# Reading a minibinder's interface with an HxlR-type protein

The target, an HTH hxlR-type domain-containing protein: MNAIALFPPPPSLEGPFDATKCPVRDVLDQIGDKWTLLILLTLIPGPSRFSAIQRAVPDISKRMLTQTLRNLERNGMITRKVYATKPPSVEYALAKLGVALLGPVSQLLNWAGEHHADIRTARERFDRAQTAGLMEANDPIA

The starting design, an 89-residue minibinder: SLITKEQARRIIKAARKAKKQGVKDAKEEYKANVKRLKETSKTPEFDKSEKEPAFLFFVLYEAYKLAVVIHKDEFESRARIARELAAAN

The predicted pose of the binder on its target:
């Protein structure tokens, strides 16, 4: 995969650079965090209420969940529906665009599972080198 | 060594038990999600959405595979550390 194709140059050469005109950068800035991905995965089986989503992602705070759901709705990834029950109930569901995002997400999940052990090994190797004082060898004169 | 060989065996046995439980839990979660998606896919709202159910089942399966890998990798890491601590002089 060509990295230039993922991060195209700015669309205008006549004005200041505007990262929001780069589709990949805009997506990463708006919805490229772990909370976004986890919440989308929890909605795959069907519409869910706020409390059900929080139970499925127990380390998220209520404030962060509220903010993330608002951002997902704002970007068209989910819909919010209010049902006329007593009291009124609210459910969140994947929108068509949110389902489309699961394509790239599923590829990332597969890659992560295939390579997780290699990543951990690399991290341990790096950390061992730092602990053993190999950093003193990075002095240009040494 | 920092721990005895018997302590390492107990740590590894506990880690293996945790892995088995974690994999079982992941499988049960996957089955529940598949069952619910089947129910959702039969609703009029889902039909109107034009979502492709086969793709959603695929993504649930990918998430399940990753959960299994995570539990296996955690067990392997704990077992390796325990053996290293028992082998240190």
């Amino acid at each position: 995969m060509n990295a230039i194709a993922l991060f195209p140059p700015p669309p205008s050469l006549e004005g200041p650079f505007d990262a929001t005109k780069c589709p990949v950068r805009d997506v990463l800035d708006q919805i490229g965090d772990k909370w976004t991905l986890l919440i989308l995965l929890t909605l795959i089986p069907g519409p869910s209420r706020f409390s059900a989503i929080q139970r499925a992602v127990p380390d998220i705070s209520k404030r962060m969940l509220t903010q993330t759901l608002r951002n997902l709705e704002r970007n068209g990834m989910i819909t919010r529906k209010v049902y006329a029950t007593k009291p009124p109930s609210v459910e969140y569901a994947l929108a068509k665009l949110g389902v489309a995002l699961l394509g790239p997400v599923s590829q990332l999940l597969n890659w992560a599972g295939e390579h997780h052990a290699d990543i951990r090994t690399a991290r341990e190797r790096f950390d061992r080198a730092q602990t053993a004082g190999l950093m003193e060898a990075n002095d240009p004169i040494a | 060594s920092l721990i005895t060989k018997e302590q390492a065996r107990r740590i590894i046995k506990a880690a293996r038990k945790a892995k088995k439980q974690g994999v079982k839990d992941a499988k049960e979660e996957y089955k529940a999600n598949v069952k619910r998606l089947k129910e959702t896919s039969k609703t009029p709202e889902f039909d109107k959405s034009e979502k492709e159910p086969a793709f959603l089942f695929f993504v649930l399966y990918e998430a399940y595979k990753l959960a299994v890998v995570i539990h296996k990798d955690e067990f392997e890491s704990r077992a390796r550390i325990a053996r290293e601590l028992a082998a240190a002089n």

The target site ran from Ile44 and the Pro45–Ser48 loop, past strand residue Leu94, and along a helical surface from Lys96 to Glu124. The binder's first helix met the loop, while its second lay over Ile44 and followed the helical surface. Nothing was measured in a lab: all structures were predicted, and each effect was judged from a model's assessment of the interface.

Each step was made on the current lead, the best design up to that point, and compared with it.

## Around target Ile44 and the adjoining loop

Step 1 made Ala63→Phe in the binder's second helix, where alanine only grazed target Leu109. Predicted affinity was essentially unchanged, and the edit was not kept. The ring rested against target Leu41 and Leu109, but binder Val59 lost contact with target Ser106, so gains and losses may have cancelled.

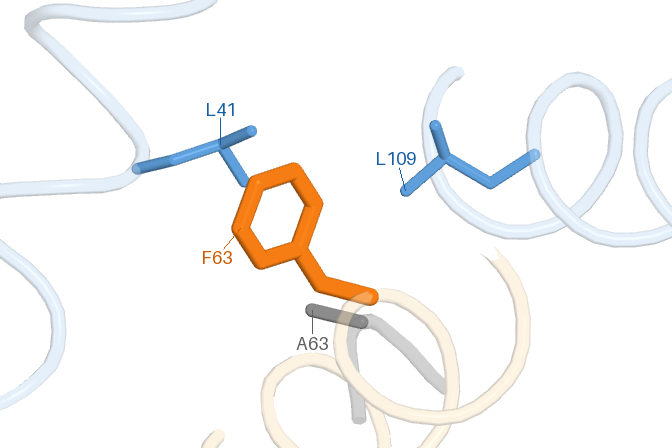
Ala63→Phe beside target Leu41 and Leu109, with the old side chain gray, the new one orange and target residues blue. Only one of the repeated predictions is pictured each time, with dashes for its possible hydrogen bonds; only those that persist from model to model count as bonds in the text.

Step 2, Leu56→Phe, replaced a second-helix leucine that lay against target Ile44. The variant was predicted to bind more weakly and was dropped. It could not be placed reliably, though a rigid ring may fit this spot less well than an aliphatic chain.

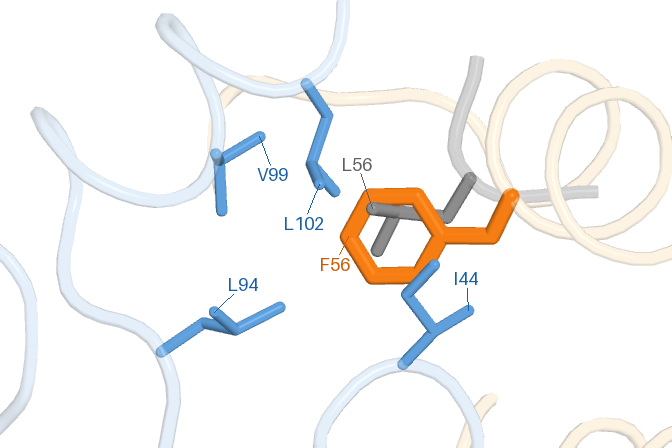
Leu56→Phe with target Ile44, Leu94, Val99 and Leu102.

In step 3, Asn33→Phe changed a first-helix residue touching target Pro45. Predicted affinity decreased sharply, so asparagine stayed. No trustworthy arrangement emerged; one possibility is that the larger side chain crowded the loop.

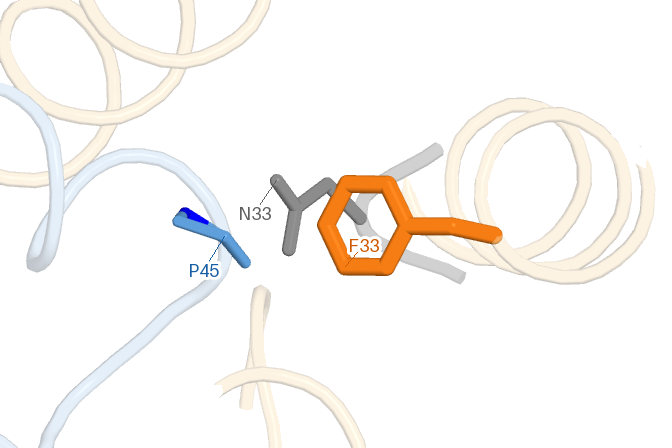
Asn33→Phe laid onto the earlier design's pose, near target Pro45.

Step 4 combined Leu56→Ser + Leu60→Ile, at two second-helix positions contacting target Ile44. The modelled interaction got much weaker, and both edits were discarded. The new contacts were uncertain. Small, polar serine probably removed hydrophobic cover from Ile44, but isoleucine's different branching could also have contributed.

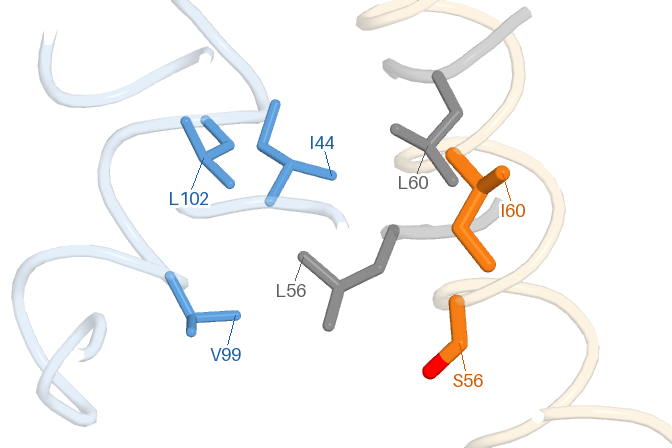
Leu56→Ser + Leu60→Ile with target Ile44, Val99 and Leu102.

Step 5 tried Leu37→Tyr in the first helix, where leucine sat against target Ile44 and Pro45. This was predicted to impair binding and was set aside. Tyrosine's position was unclear, but its bulk and hydroxyl may suit this nonpolar patch poorly.

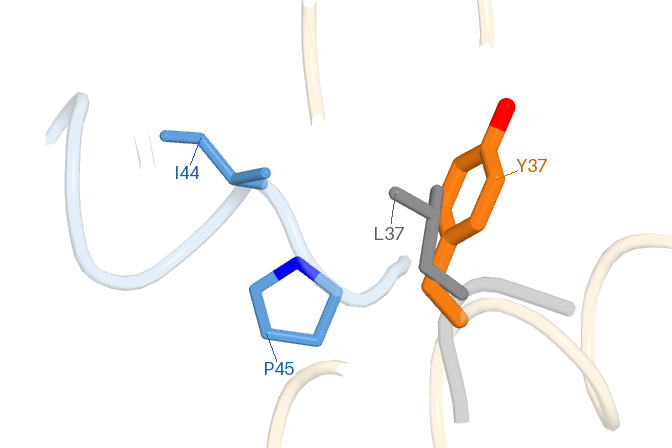
Leu37→Tyr beside target Ile44 and Pro45.

Step 6 paired Lys51→Glu + Leu56→Met in the second helix. Lys51 had hydrogen-bonded to the backbone of target Leu94 and touched Val99, while Leu56 met target Ile44. Predicted affinity decreased, leaving the starting design as the current lead. There was no dependable pose to inspect. Glutamate cannot donate lysine's hydrogen bond, a plausible cost, although the two edits were not separated.

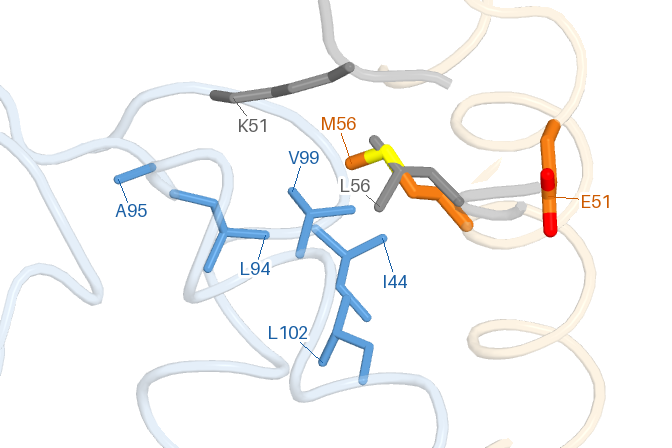
Lys51→Glu + Leu56→Met with target Ile44, Leu94, Ala95, Val99 and Leu102.

## Along the target's helical surface

Step 7, Phe58→Lys, altered a second-helix residue that only brushed target Ser106. The variant was predicted to bind more tightly and became the current lead. Lysine's contact with Ser106 was just as marginal; elsewhere, binder Ser77 reached target Arg120 and binder Val59 left Ser106. These shifts do not clearly explain the gain, though a charged side chain may suit the interface's edge better than an underused aromatic ring.

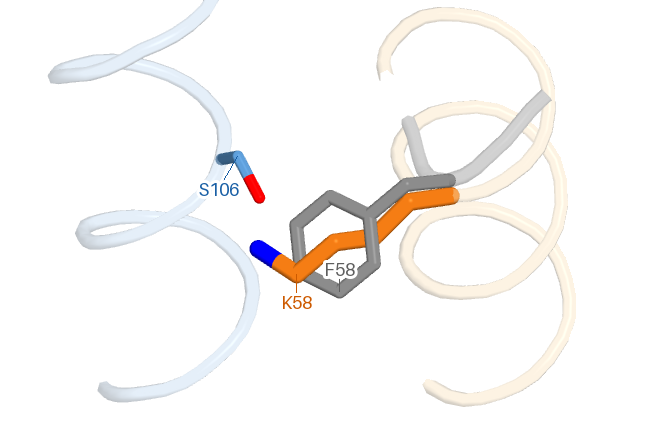
Phe58→Lys near target Ser106.

In step 8, Glu74→Ala replaced a second-helix glutamate that formed a salt bridge with target Arg120. The modelled interaction held steady, and the edit was not adopted. Alanine made no consistent target contact. The bridge may have been worth little, as is common when water competes for both charges.

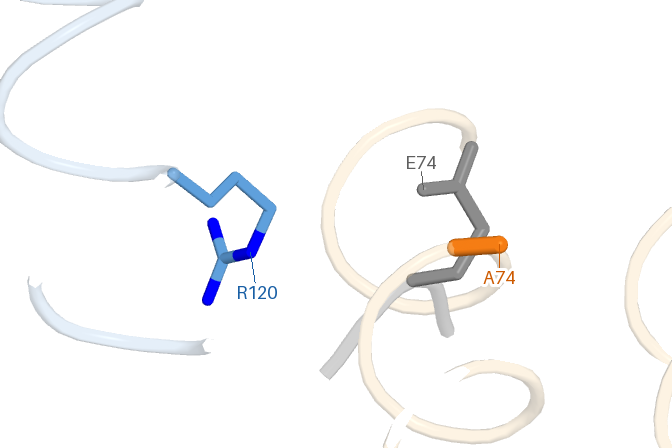
Glu74→Ala beside target Arg120.

Step 9 made Phe55→Trp, where the second helix covered target Val99, Leu102 and Gly103. The modelled interaction got weaker, and tryptophan was rejected. Its ring touched target Ala100 and Gly103, and binder Lys51 lost its bond to target Leu94, although binder Val59 and Glu62 gained contacts. The larger ring probably could not settle against Val99 and Leu102.

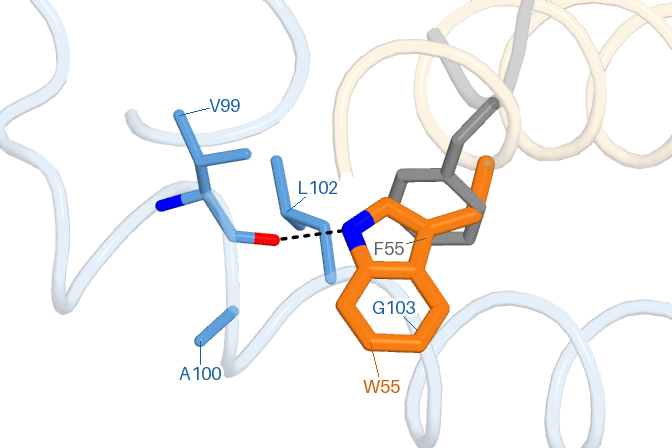
Phe55→Trp with target Val99, Ala100, Leu102 and Gly103.

Step 10 introduced Asp73→Leu + Ser77→Lys farther along the second helix. Asp73 had touched target His116 and Ala117, hydrogen-bonding to the histidine and to the alanine's backbone. Ser77 had touched target Arg120 and hydrogen-bonded to Glu124. The pair was predicted to impair binding severely and was abandoned. With the binder's placement uncertain, lost hydrogen bonds and a new positive charge near Arg120 were both possible causes, and neither edit could be singled out.

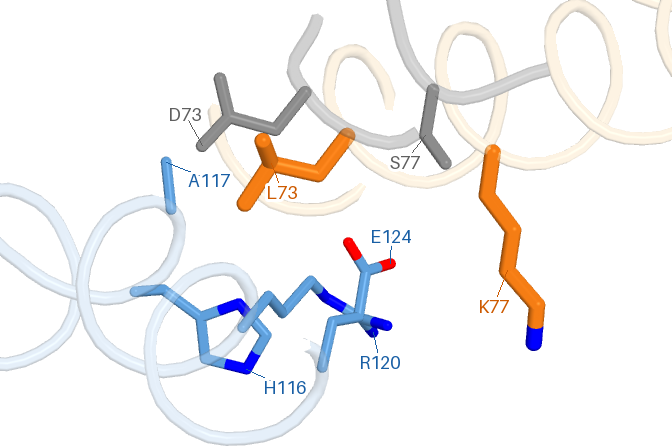
Asp73→Leu + Ser77→Lys with target His116, Ala117, Arg120 and Glu124.

Step 11, Phe55→Leu, again replaced the ring lying over target Val99, Leu102 and Gly103. Predicted affinity increased, and the edit joined Lys58 in the current lead. Leucine kept those partners, while binder Glu52 gained contact with target Val99 and binder Glu62 with target Ser106. The predicted order, leucine above phenylalanine above tryptophan, suggests that a compact hydrophobic side chain lets the helices sit together more comfortably.

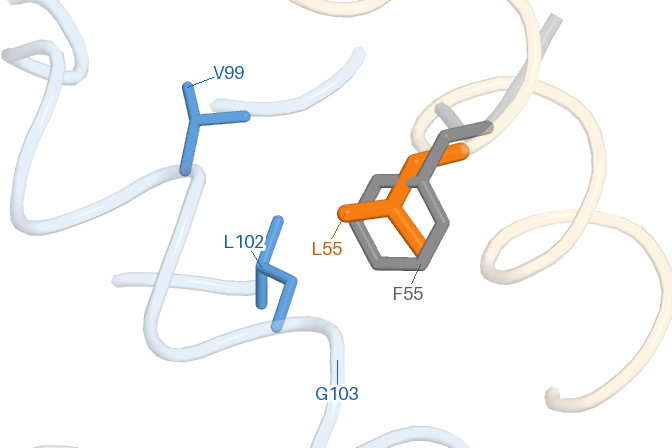
Phe55→Leu with target Val99, Leu102 and Gly103.

Step 12 tried Glu62→Gln, at a second-helix residue that hydrogen-bonded to target Ser106 and lay against both it and Leu109. Predicted binding was about the same, so glutamate remained. Glutamine reproduced those contacts, suggesting that shape and hydrogen bonding mattered more here than charge.

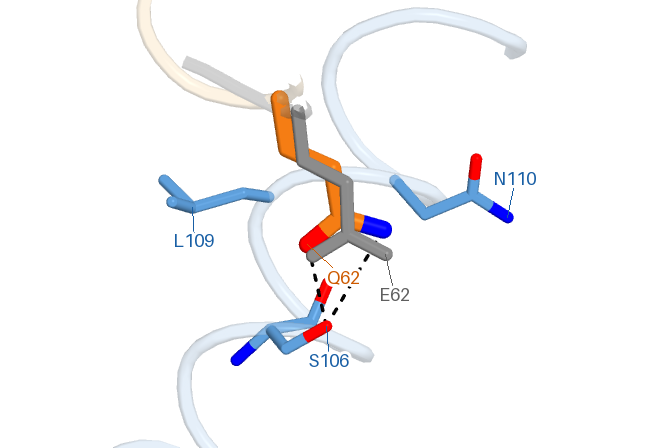
Glu62→Gln with target Ser106, Leu109 and Asn110.

In step 13, Ala63→Thr revisited the alanine just within reach of target Leu109. Predicted affinity hardly moved, and the current lead stood. Threonine only skimmed target Leu41 and Leu109. Taken with step 1, this suggested a tolerant position with little to contribute.

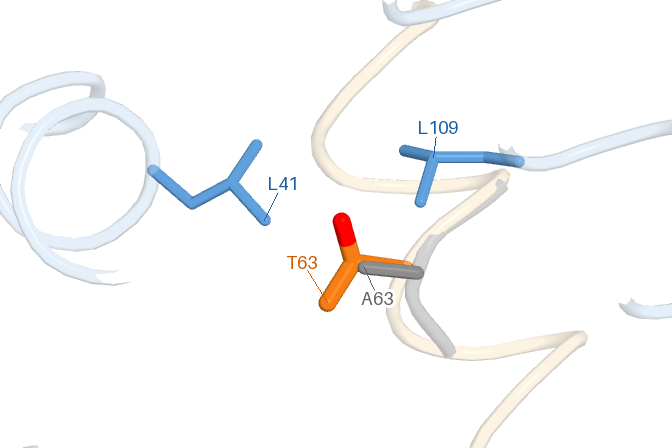
Ala63→Thr near target Leu41 and Leu109.

## Around target Lys96, Val99 and His116

Step 14, Glu50→Asp, shortened a residue near the start of the second helix that touched target Lys96. The modelled interaction was about as strong as before, and the edit was not carried forward. Aspartate kept the contact and added a salt bridge to Lys96, while binder Lys51 touched target Val99. The cost of stripping water from the charges may have offset their attraction.

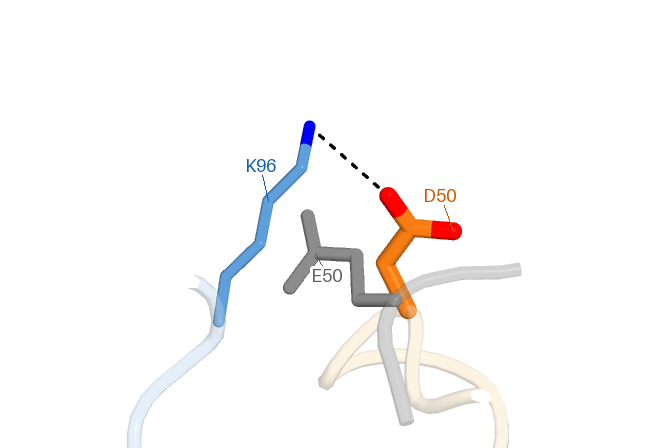
Glu50→Asp beside target Lys96.

Step 15 combined Pro53→Leu + Leu56→Met in the second helix. Pro53 had no persistent target partner, and Leu56 rested on target Ile44 and Val99. The pair was predicted to improve binding, and both edits entered the current lead. Met56 kept leucine's partners, and Leu53 still had none. Binder Lys48 took over Lys51's bond to the target Leu94 backbone, while Lys48 and the backbone of binder Asp47 replaced Glu50 against target Lys96. Proline constrains a helix, so removing it may have let the nearby loop rearrange. Methionine had also appeared in step 6's weaker predicted binder, and neither edit could be credited alone.

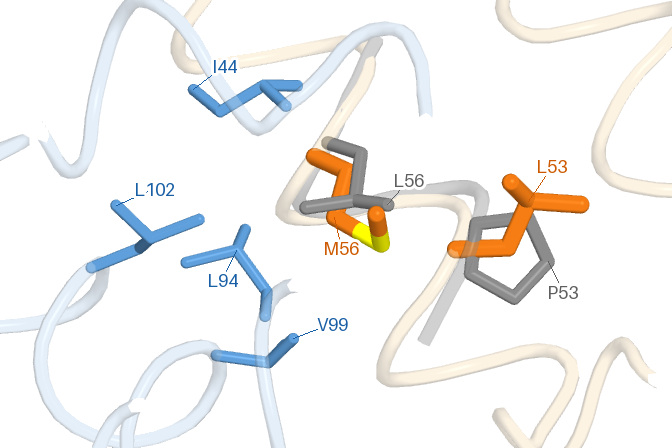
Pro53→Leu + Leu56→Met with target Ile44, Leu94, Val99 and Leu102.

Step 16 made Lys48→Met + Asp73→Tyr. The loop lysine had bonded to target Leu94's backbone and touched Lys96 and Val99. The aspartate had lain against target His116 and Arg120, forming a hydrogen bond and a salt bridge, respectively. Predicted affinity stayed level, and neither edit was kept. Methionine contacted target Ala95, Lys96 and Val99, and tyrosine covered target His116, Ala117 and Arg120. Packing may have replaced the polar bonds, or the edits may have offset each other.

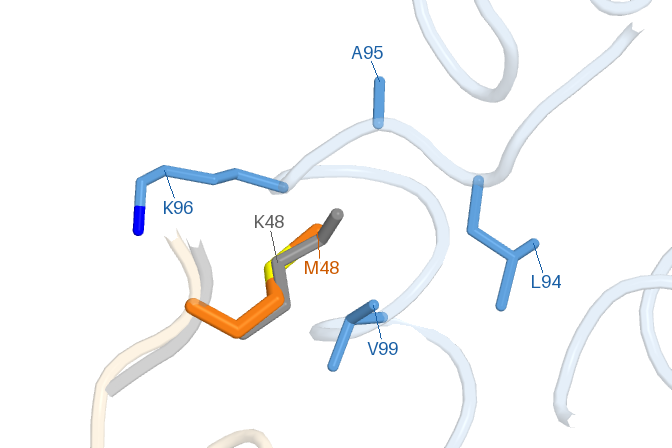
Lys48→Met with target Leu94, Ala95, Lys96 and Val99.

## The interface as a whole

The best design came from step 15 and carried Pro53→Leu + Phe55→Leu + Leu56→Met + Phe58→Lys. It was predicted to bind far more tightly than the start.

Its sequence: SLITKEQARRIIKAARKAKKQGVKDAKEEYKANVKRLKETSKTPEFDKSEKELALMFKVLYEAYKLAVVIHKDEFESRARIARELAAAN

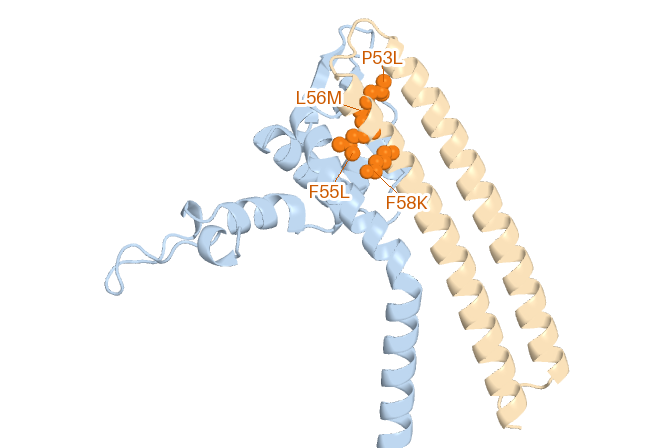
The final complex, with the target pale blue, the binder pale orange and side chains that differ from the start as orange spheres.

For this target, the predictions favored an aliphatic core: binder Leu37, Met56, Val59 and Leu60 around target Ile44, and binder Leu55 over target Leu102 and Gly103. Polar residues framed it. Binder Asn33, Arg36 and Thr40 met the target's Pro45 loop; Asp47, Lys48 and Glu52 gathered at target Lys96; and Glu62 hydrogen-bonded to target Ser106 and Asn110. Farther along, binder Asp73 engaged target His116 and Arg120, and binder Arg80 paired with target Glu124. Several of these positions were never varied.

The predictions also favored lysine over phenylalanine at binder position 58, and Leu53 together with Met56, while adding or removing a single peripheral salt bridge mattered little. They disfavored the aromatic side chains tried at 33, 37, 55 and 56, along with the combinations Ser56 with Ile60, Glu51 with Met56, and Leu73 with Lys77.